# Designing a minibinder against NusB

Our target was transcription antitermination protein NusB from Stenotrophomonas maltophilia.

Target sequence: MNKNTQGKPSGKPVRRDGVDPVLRSRARRRAVQAIYAWQISGGNAQSLIAQFAHEQAREIADLAYFEALMHGVLDNRRDIDEALGPYLDRGIEEVDAIERAVLRLAGYELRYRLDVPYRVVINEAIESAKRFGSEHGHTYVNGVLDRAAVELRKVESGH

Starting binder: SEERERKKREIKAKVEAVAREWEAAGRSNNDEIIEKLSALFDELYALGDGDIEPAFQKLREQGNVKDAIRLLALFSDVD

Backbone model:
Amino acid sequence: MNKNTQGKPSGKPVRRDGVDPVLRSRARRRAVQAIYAWQISGGNAQSLIAQFAHEQAREIADLAYFEALMHGVLDNRRDIDEALGPYLDRGIEEVDAIERAVLRLAGYELRYRLDVPYRVVINEAIESAKRFGSEHGHTYVNGVLDRAAVELRKVESGH
Amino acid sequence: SEERERKKREIKAKVEAVAREWEAAGRSNNDEIIEKLSALFDELYALGDGDIEPAFQKLREQGNVKDAIRLLALFSDVD
């Protein structure tokens, strides 16, 4: 429960392990921003991460999750891109840069964050694509991730 | 802070207005639009929301107005 009266969380309940899903959604949105910027600049990823963490620690809200997402995506980019590849209709670098960032983040969570339910990963990715992406980008993101989850989360997805 | 969030909302609205101006011109005025986006970049950078200068400068060098608009709109987003 948010003890601040400034507004309600996204309506998602706090999980039993004490994780606040609203704060994690914020961390994901900031991770999408940072990944998008990194995809464009091609520059030093650790500098980008450190600057976000330094300047926005309180505003990122779940800084530890933000840092885990950023390092996870950037340290495992090739493995993530390879895992997504079979479900893309084009090369990953030909996917629109916003949807690409969303897909890379969600791909990381599907492959490496087995503590996060796969439906949560997909729903959060769709919301990021709706918020930041093209008019129909969220449909493309959903289609890719639904198919990827069949393979990456076999036990959880029942396939 | 609330003041940072208000300033970001103002910057986002200006970015969206510049985007509409660009579309209305048939995307034919890239240099003029890049100048306007550079001023908005300066406003956003002053708020300290991460170092997007390398990304912005690369897009500016490429003449990539579409992604420059998207970068600034994305980084002016308020939770």

Every structure and outcome here was predicted by computation rather than measured.

## 1. Asp49→Gln/Ala55→Val/Phe75→Ile

For predicted binding, the Asp49→Gln/Ala55→Val/Phe75→Ile mutant was impaired, so the starting binder remained the parent sequence. Consider the binder's fourth helix, where Phe75 had rested against target Gln33, Ala37 and Phe52. The smaller isoleucine only grazed Gln33. The new Gln49 hydrogen-bonded to target Gln56, Val55 reached target Ser41, and the binder shifted. Losing the ring may have outweighed those gains, although no substitution was tested alone.

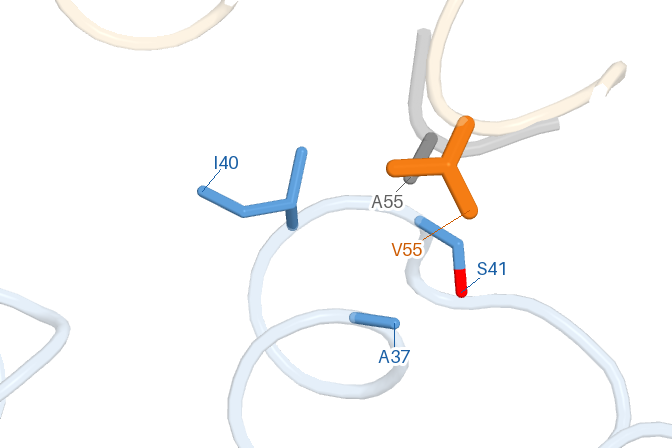
Ala55→Val is shown with the old side chain in gray, the new in orange, and target Ala37, Ile40 and Ser41 in blue. Here and below, any dashes link polar atoms that lie close in one sampled model; the text follows the consensus of the predictions, so the two can differ.

## 2. Gly50→Thr/Arg70→Lys

Against the parent sequence, Gly50→Thr/Arg70→Lys was computed to be about equivalent, and was not kept. In a binder loop, Thr50 retained glycine's backbone hydrogen bond to target Glu55 and added side-chain bonds to target Gln51 and Glu55. Binder position 70, meanwhile, exchanged a salt bridge with target Asp96 for packing against Ile98. These effects may have cancelled, or each may have been small.

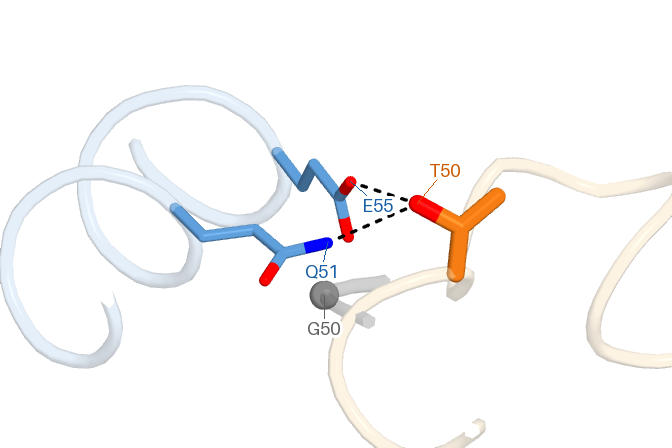
Gly50→Thr appears beside target Gln51 and Glu55, with the old binder laid onto the new pose.

## 3. Arg4→Val/Leu71→Thr

The Arg4→Val/Leu71→Thr form was predicted to grip the target less tightly, and was dropped. Valine in the binder's first helix could not replace arginine's salt bridge to target Glu59. Binder Leu71 had lain against target Tyr36 and Ala37; threonine hydrogen-bonded to the tyrosine but lost the alanine, and the pose moved. Either loss could have mattered.

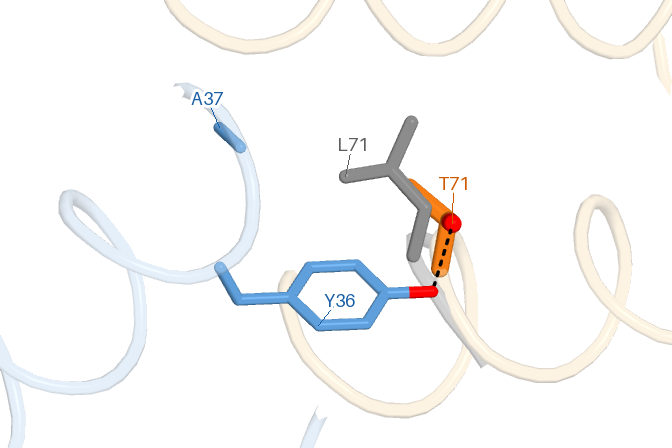
Leu71→Thr is shown with target Tyr36 and Ala37.

## 4. Asp51→Leu/Leu59→Phe

Modelled binding of the Asp51→Leu/Leu59→Phe mutant was probably impaired, and the parent sequence stayed. The loop's new leucine touched target Phe52 as well as Gln51. In the third helix, however, phenylalanine lost the contact that binder Leu59 had made with target Ile40. The binder also moved, drawing its Phe75 off target Ala37 and Phe52, so the hydrophobic fit may have suffered overall.

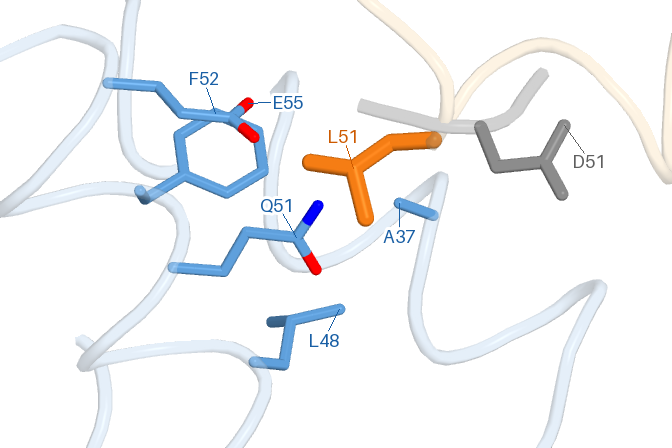
Asp51→Leu appears near target Gln51, Phe52 and Glu55, with the old binder superimposed on the new pose.

## 5. Arg4→Lys/Gly48→Arg

Compared with the parent sequence, Arg4→Lys/Gly48→Arg gave weaker predicted binding, and was set aside. Notice that lysine preserved the positive charge and still lost the salt bridge to target Glu59, perhaps because it lacked arginine's reach and broad charged tip. In the binder loop, Arg48 gained a backbone hydrogen bond to target Gln56, though replacing a flexible glycine may have carried its own cost.

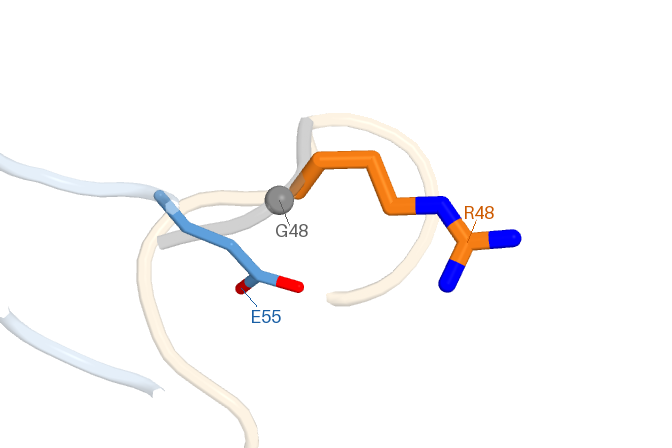
Gly48→Arg is shown beside target Glu55.

## 6. Asp51→Gln/Pro54→Gln/Arg70→Tyr

The Asp51→Gln/Pro54→Gln/Arg70→Tyr form was modelled as holding the target far less tightly, and was discarded. The binder's Gln51 added contact with target Phe52, while its Gln54, like the proline before it, hardly met the target. Tyrosine gave up arginine's salt bridge to target Asp96 for only glancing contacts, and binder Val78 lost its backbone bond to target Arg131. These changes did not clearly explain so large a drop.

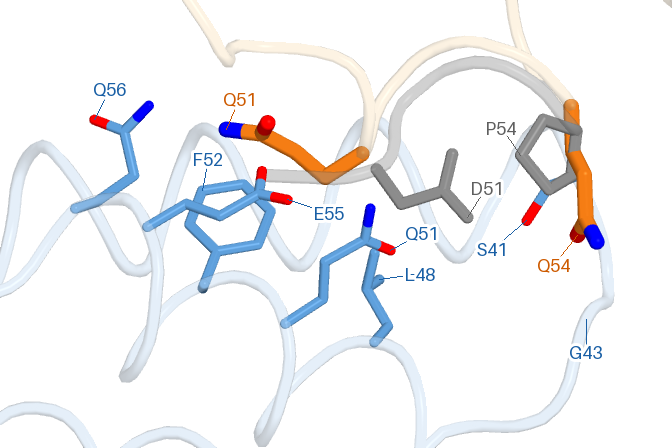
Asp51→Gln/Pro54→Gln is shown with target residues including Ser41, Gly43, Gln51 and Phe52.

## 7. Arg4→His/Ala55→Thr

In computed binding, the Arg4→His/Ala55→Thr mutant was impaired, leaving the parent sequence in place. Binder Thr55 kept alanine's contacts with target Ala37 and Ile40, reached Ser41, and hydrogen-bonded to the Ala37 backbone. Histidine lost the bridge to target Glu59. That recurring loss suggested a role for binder Arg4, although it was never changed alone.

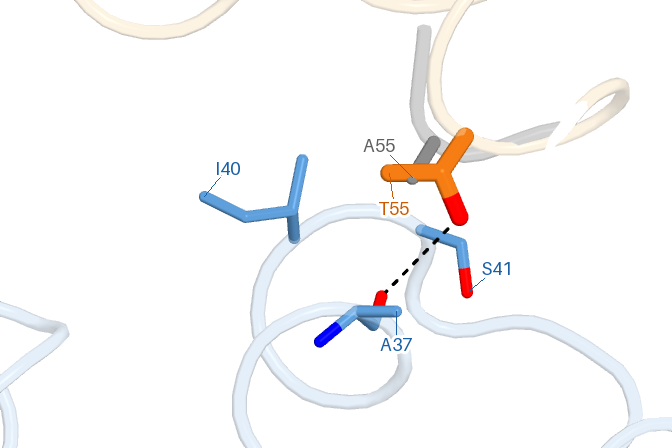
Ala55→Thr is shown against target Ala37, Ile40 and Ser41.

## 8. Leu74→Met

Relative to the parent sequence, Leu74→Met was predicted to bind more strongly, and it became the new parent. Here we could credit a single substitution. Leucine in the fourth helix had touched target Gln33, Tyr36 and Phe132. Methionine preserved those contacts and the backbone bond to Gln33, while also reaching target Val32 and Ile98. Its longer, flexible side chain apparently filled this largely hydrophobic site more fully.

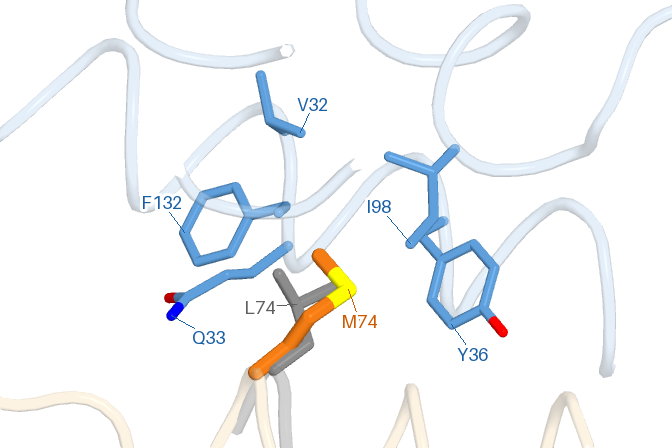
Leu74→Met is shown among target Val32, Gln33, Tyr36, Ile98 and Phe132.

## 9. Asp67→Glu

The Asp67→Glu form was computed to grip about as tightly as its parent, and was not adopted. Both acids hydrogen-bonded from the fourth helix to target Tyr36. The longer glutamate also brought its negative charge near target Asp96, so the extra reach seemed to offer nothing useful.

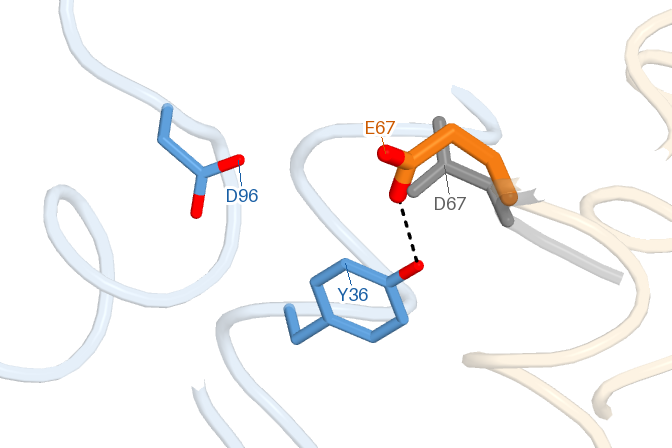
Asp67→Glu is shown with target Tyr36 and Asp96.

## 10. Gly50→Thr/Asp51→Val

Predicted binding of the Gly50→Thr/Asp51→Val mutant was improved, and both substitutions were carried forward. In this parent, glycine had only brushed target Gln51 and Glu55; threonine hydrogen-bonded to both. Valine retained aspartate's contact with target Gln51, adding packing against Phe52 and a backbone bond to Glu55. Recall that Gly50→Thr had brought no net gain alongside Arg70→Lys. Valine, or the pairing, may therefore have mattered, perhaps partly by removing negative charge near target Glu55.

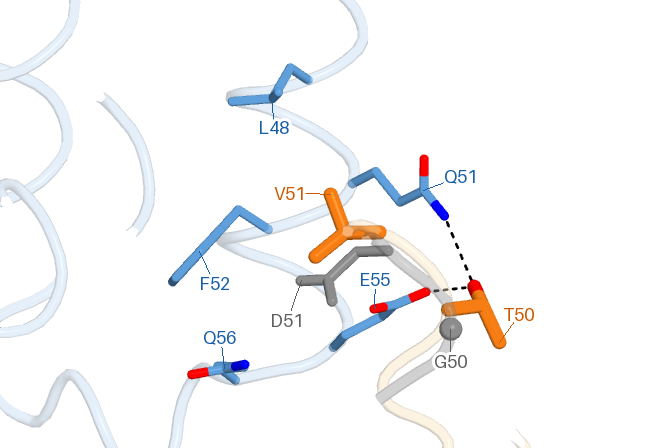
Gly50→Thr/Asp51→Val appears near target Gln51, Phe52 and Glu55.

## 11. Asn30→Asp/Asp49→Ile/Val51→Thr

Set against the parent sequence, Asn30→Asp/Asp49→Ile/Val51→Thr was slightly stronger in modelled binding, and replaced it. Binder position 30, in the second helix, made no lasting target contact either way, and Thr51 reproduced valine's contacts. Binder Ile49 gave up a hydrogen bond to target Gln56 but removed an acid beside target Glu55. Relief of that repulsion was a plausible explanation, though it was not isolated.

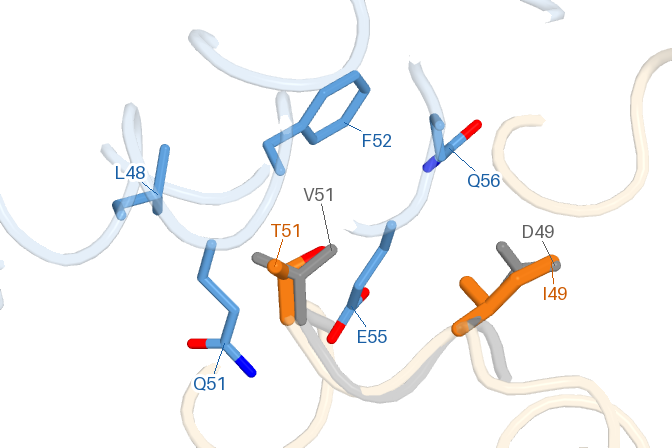
Asp49→Ile/Val51→Thr appears near target Gln51, Phe52, Glu55 and Gln56.

## 12. Asp67→Met/Asp79→Gln

The Asp67→Met/Asp79→Gln form had a looser predicted grip, and was not kept. The binder's terminal Asp79 had formed salt bridges with target Arg26, Arg29 and Arg30. Glutamine made hydrogen bonds in this region but lacked the side-chain charge, and binder Asp77 also lost its bridge to target Arg30. Methionine traded a side-chain hydrogen bond to target Tyr36 for a backbone bond and packing against Tyr36 and Ile40. Poorer charge pairing was a likely contributor.

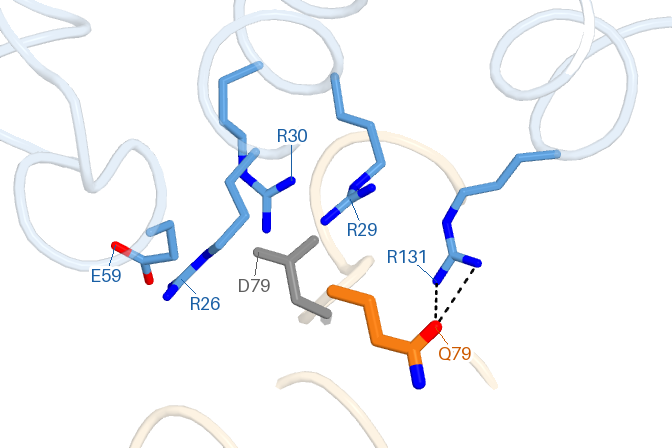
Asp79→Gln is shown with target Arg26, Arg29, Arg30, Glu59 and Arg131.

## 13. Arg70→Asn

For computed binding, the Arg70→Asn mutant was essentially unchanged, so arginine stayed. Asparagine lost the salt bridge to target Asp96, but still touched target Ile98 and added Tyr36. The bridge thus seemed dispensable, at least with this packing in its place.

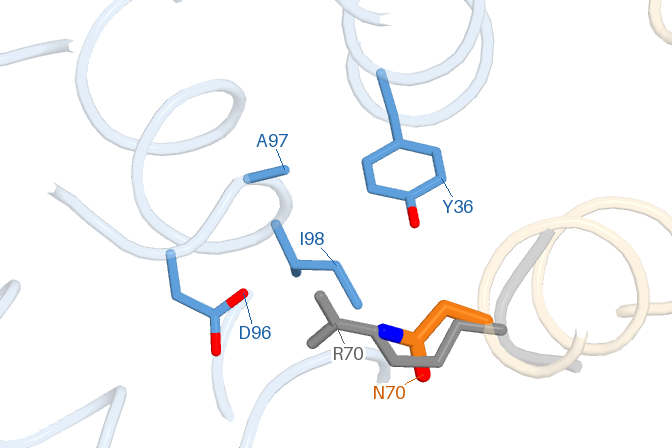
Arg70→Asn is shown beside target Tyr36, Asp96, Ala97 and Ile98.

## 14. Phe75→Trp

Phe75→Trp and the parent sequence were about equivalent in predicted affinity, and phenylalanine was retained. Both aromatic side chains lay against target Gln33, Ala37 and Phe52. The larger one found no new partner, while neighboring binder Met74 lost touch with target Ile98.

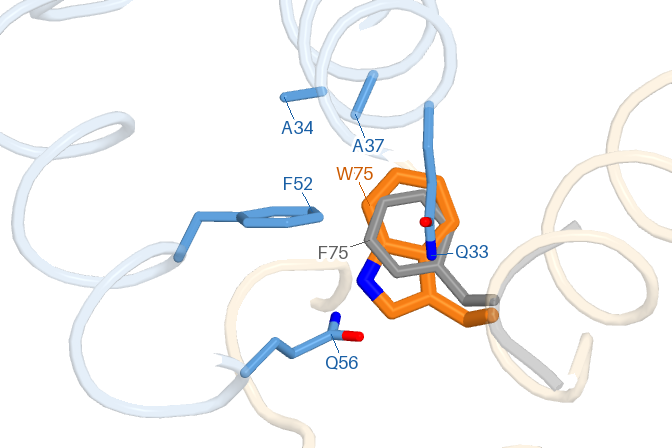
Phe75→Trp is shown among target Gln33, Ala34, Ala37, Phe52 and Gln56.

## What NusB wanted from a binder

The best design carried Asn30→Asp/Asp49→Ile/Gly50→Thr/Asp51→Thr/Leu74→Met. It ranked far above the start, with a confidently predicted interface.

Final binder: SEERERKKREIKAKVEAVAREWEAAGRSNDDEIIEKLSALFDELYALGITTIEPAFQKLREQGNVKDAIRLLAMFSDVD

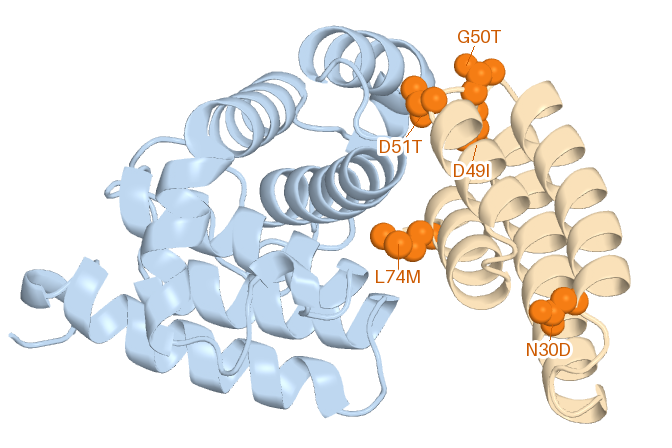
The final complex is shown with the target pale blue, the binder pale orange, and side chains differing from the start as orange spheres.

So what did the predictions favor? At the center, they favored hydrophobic packing from the binder's fourth helix: flexible methionine at 74 reaching target Val32 and Ile98, an aromatic ring at 75 against target Phe52, and leucine at 71 over target Tyr36 and Ala37. Binder Ala55 and Leu59 covered target Ile40.

Around that center, they favored an uncharged binder loop at 49 to 51 beside target Glu55, with hydrogen-bonding threonine at 50 and a small branched residue at 51. Complementary charges lay at the binder's ends, its Arg4 meeting target Glu59 and its Asp77 and Asp79 meeting the target's arginine cluster. Binder position 67 accepted either acid, and 70 tolerated asparagine.

They disfavored mutants that replaced binder Arg4, shrank 71 or 75, enlarged 55, neutralized the side chain at 79, or put a ring at 70 or, less certainly, 59. Each of those cautions came from combined substitutions, so the blame for any single position remained an inference.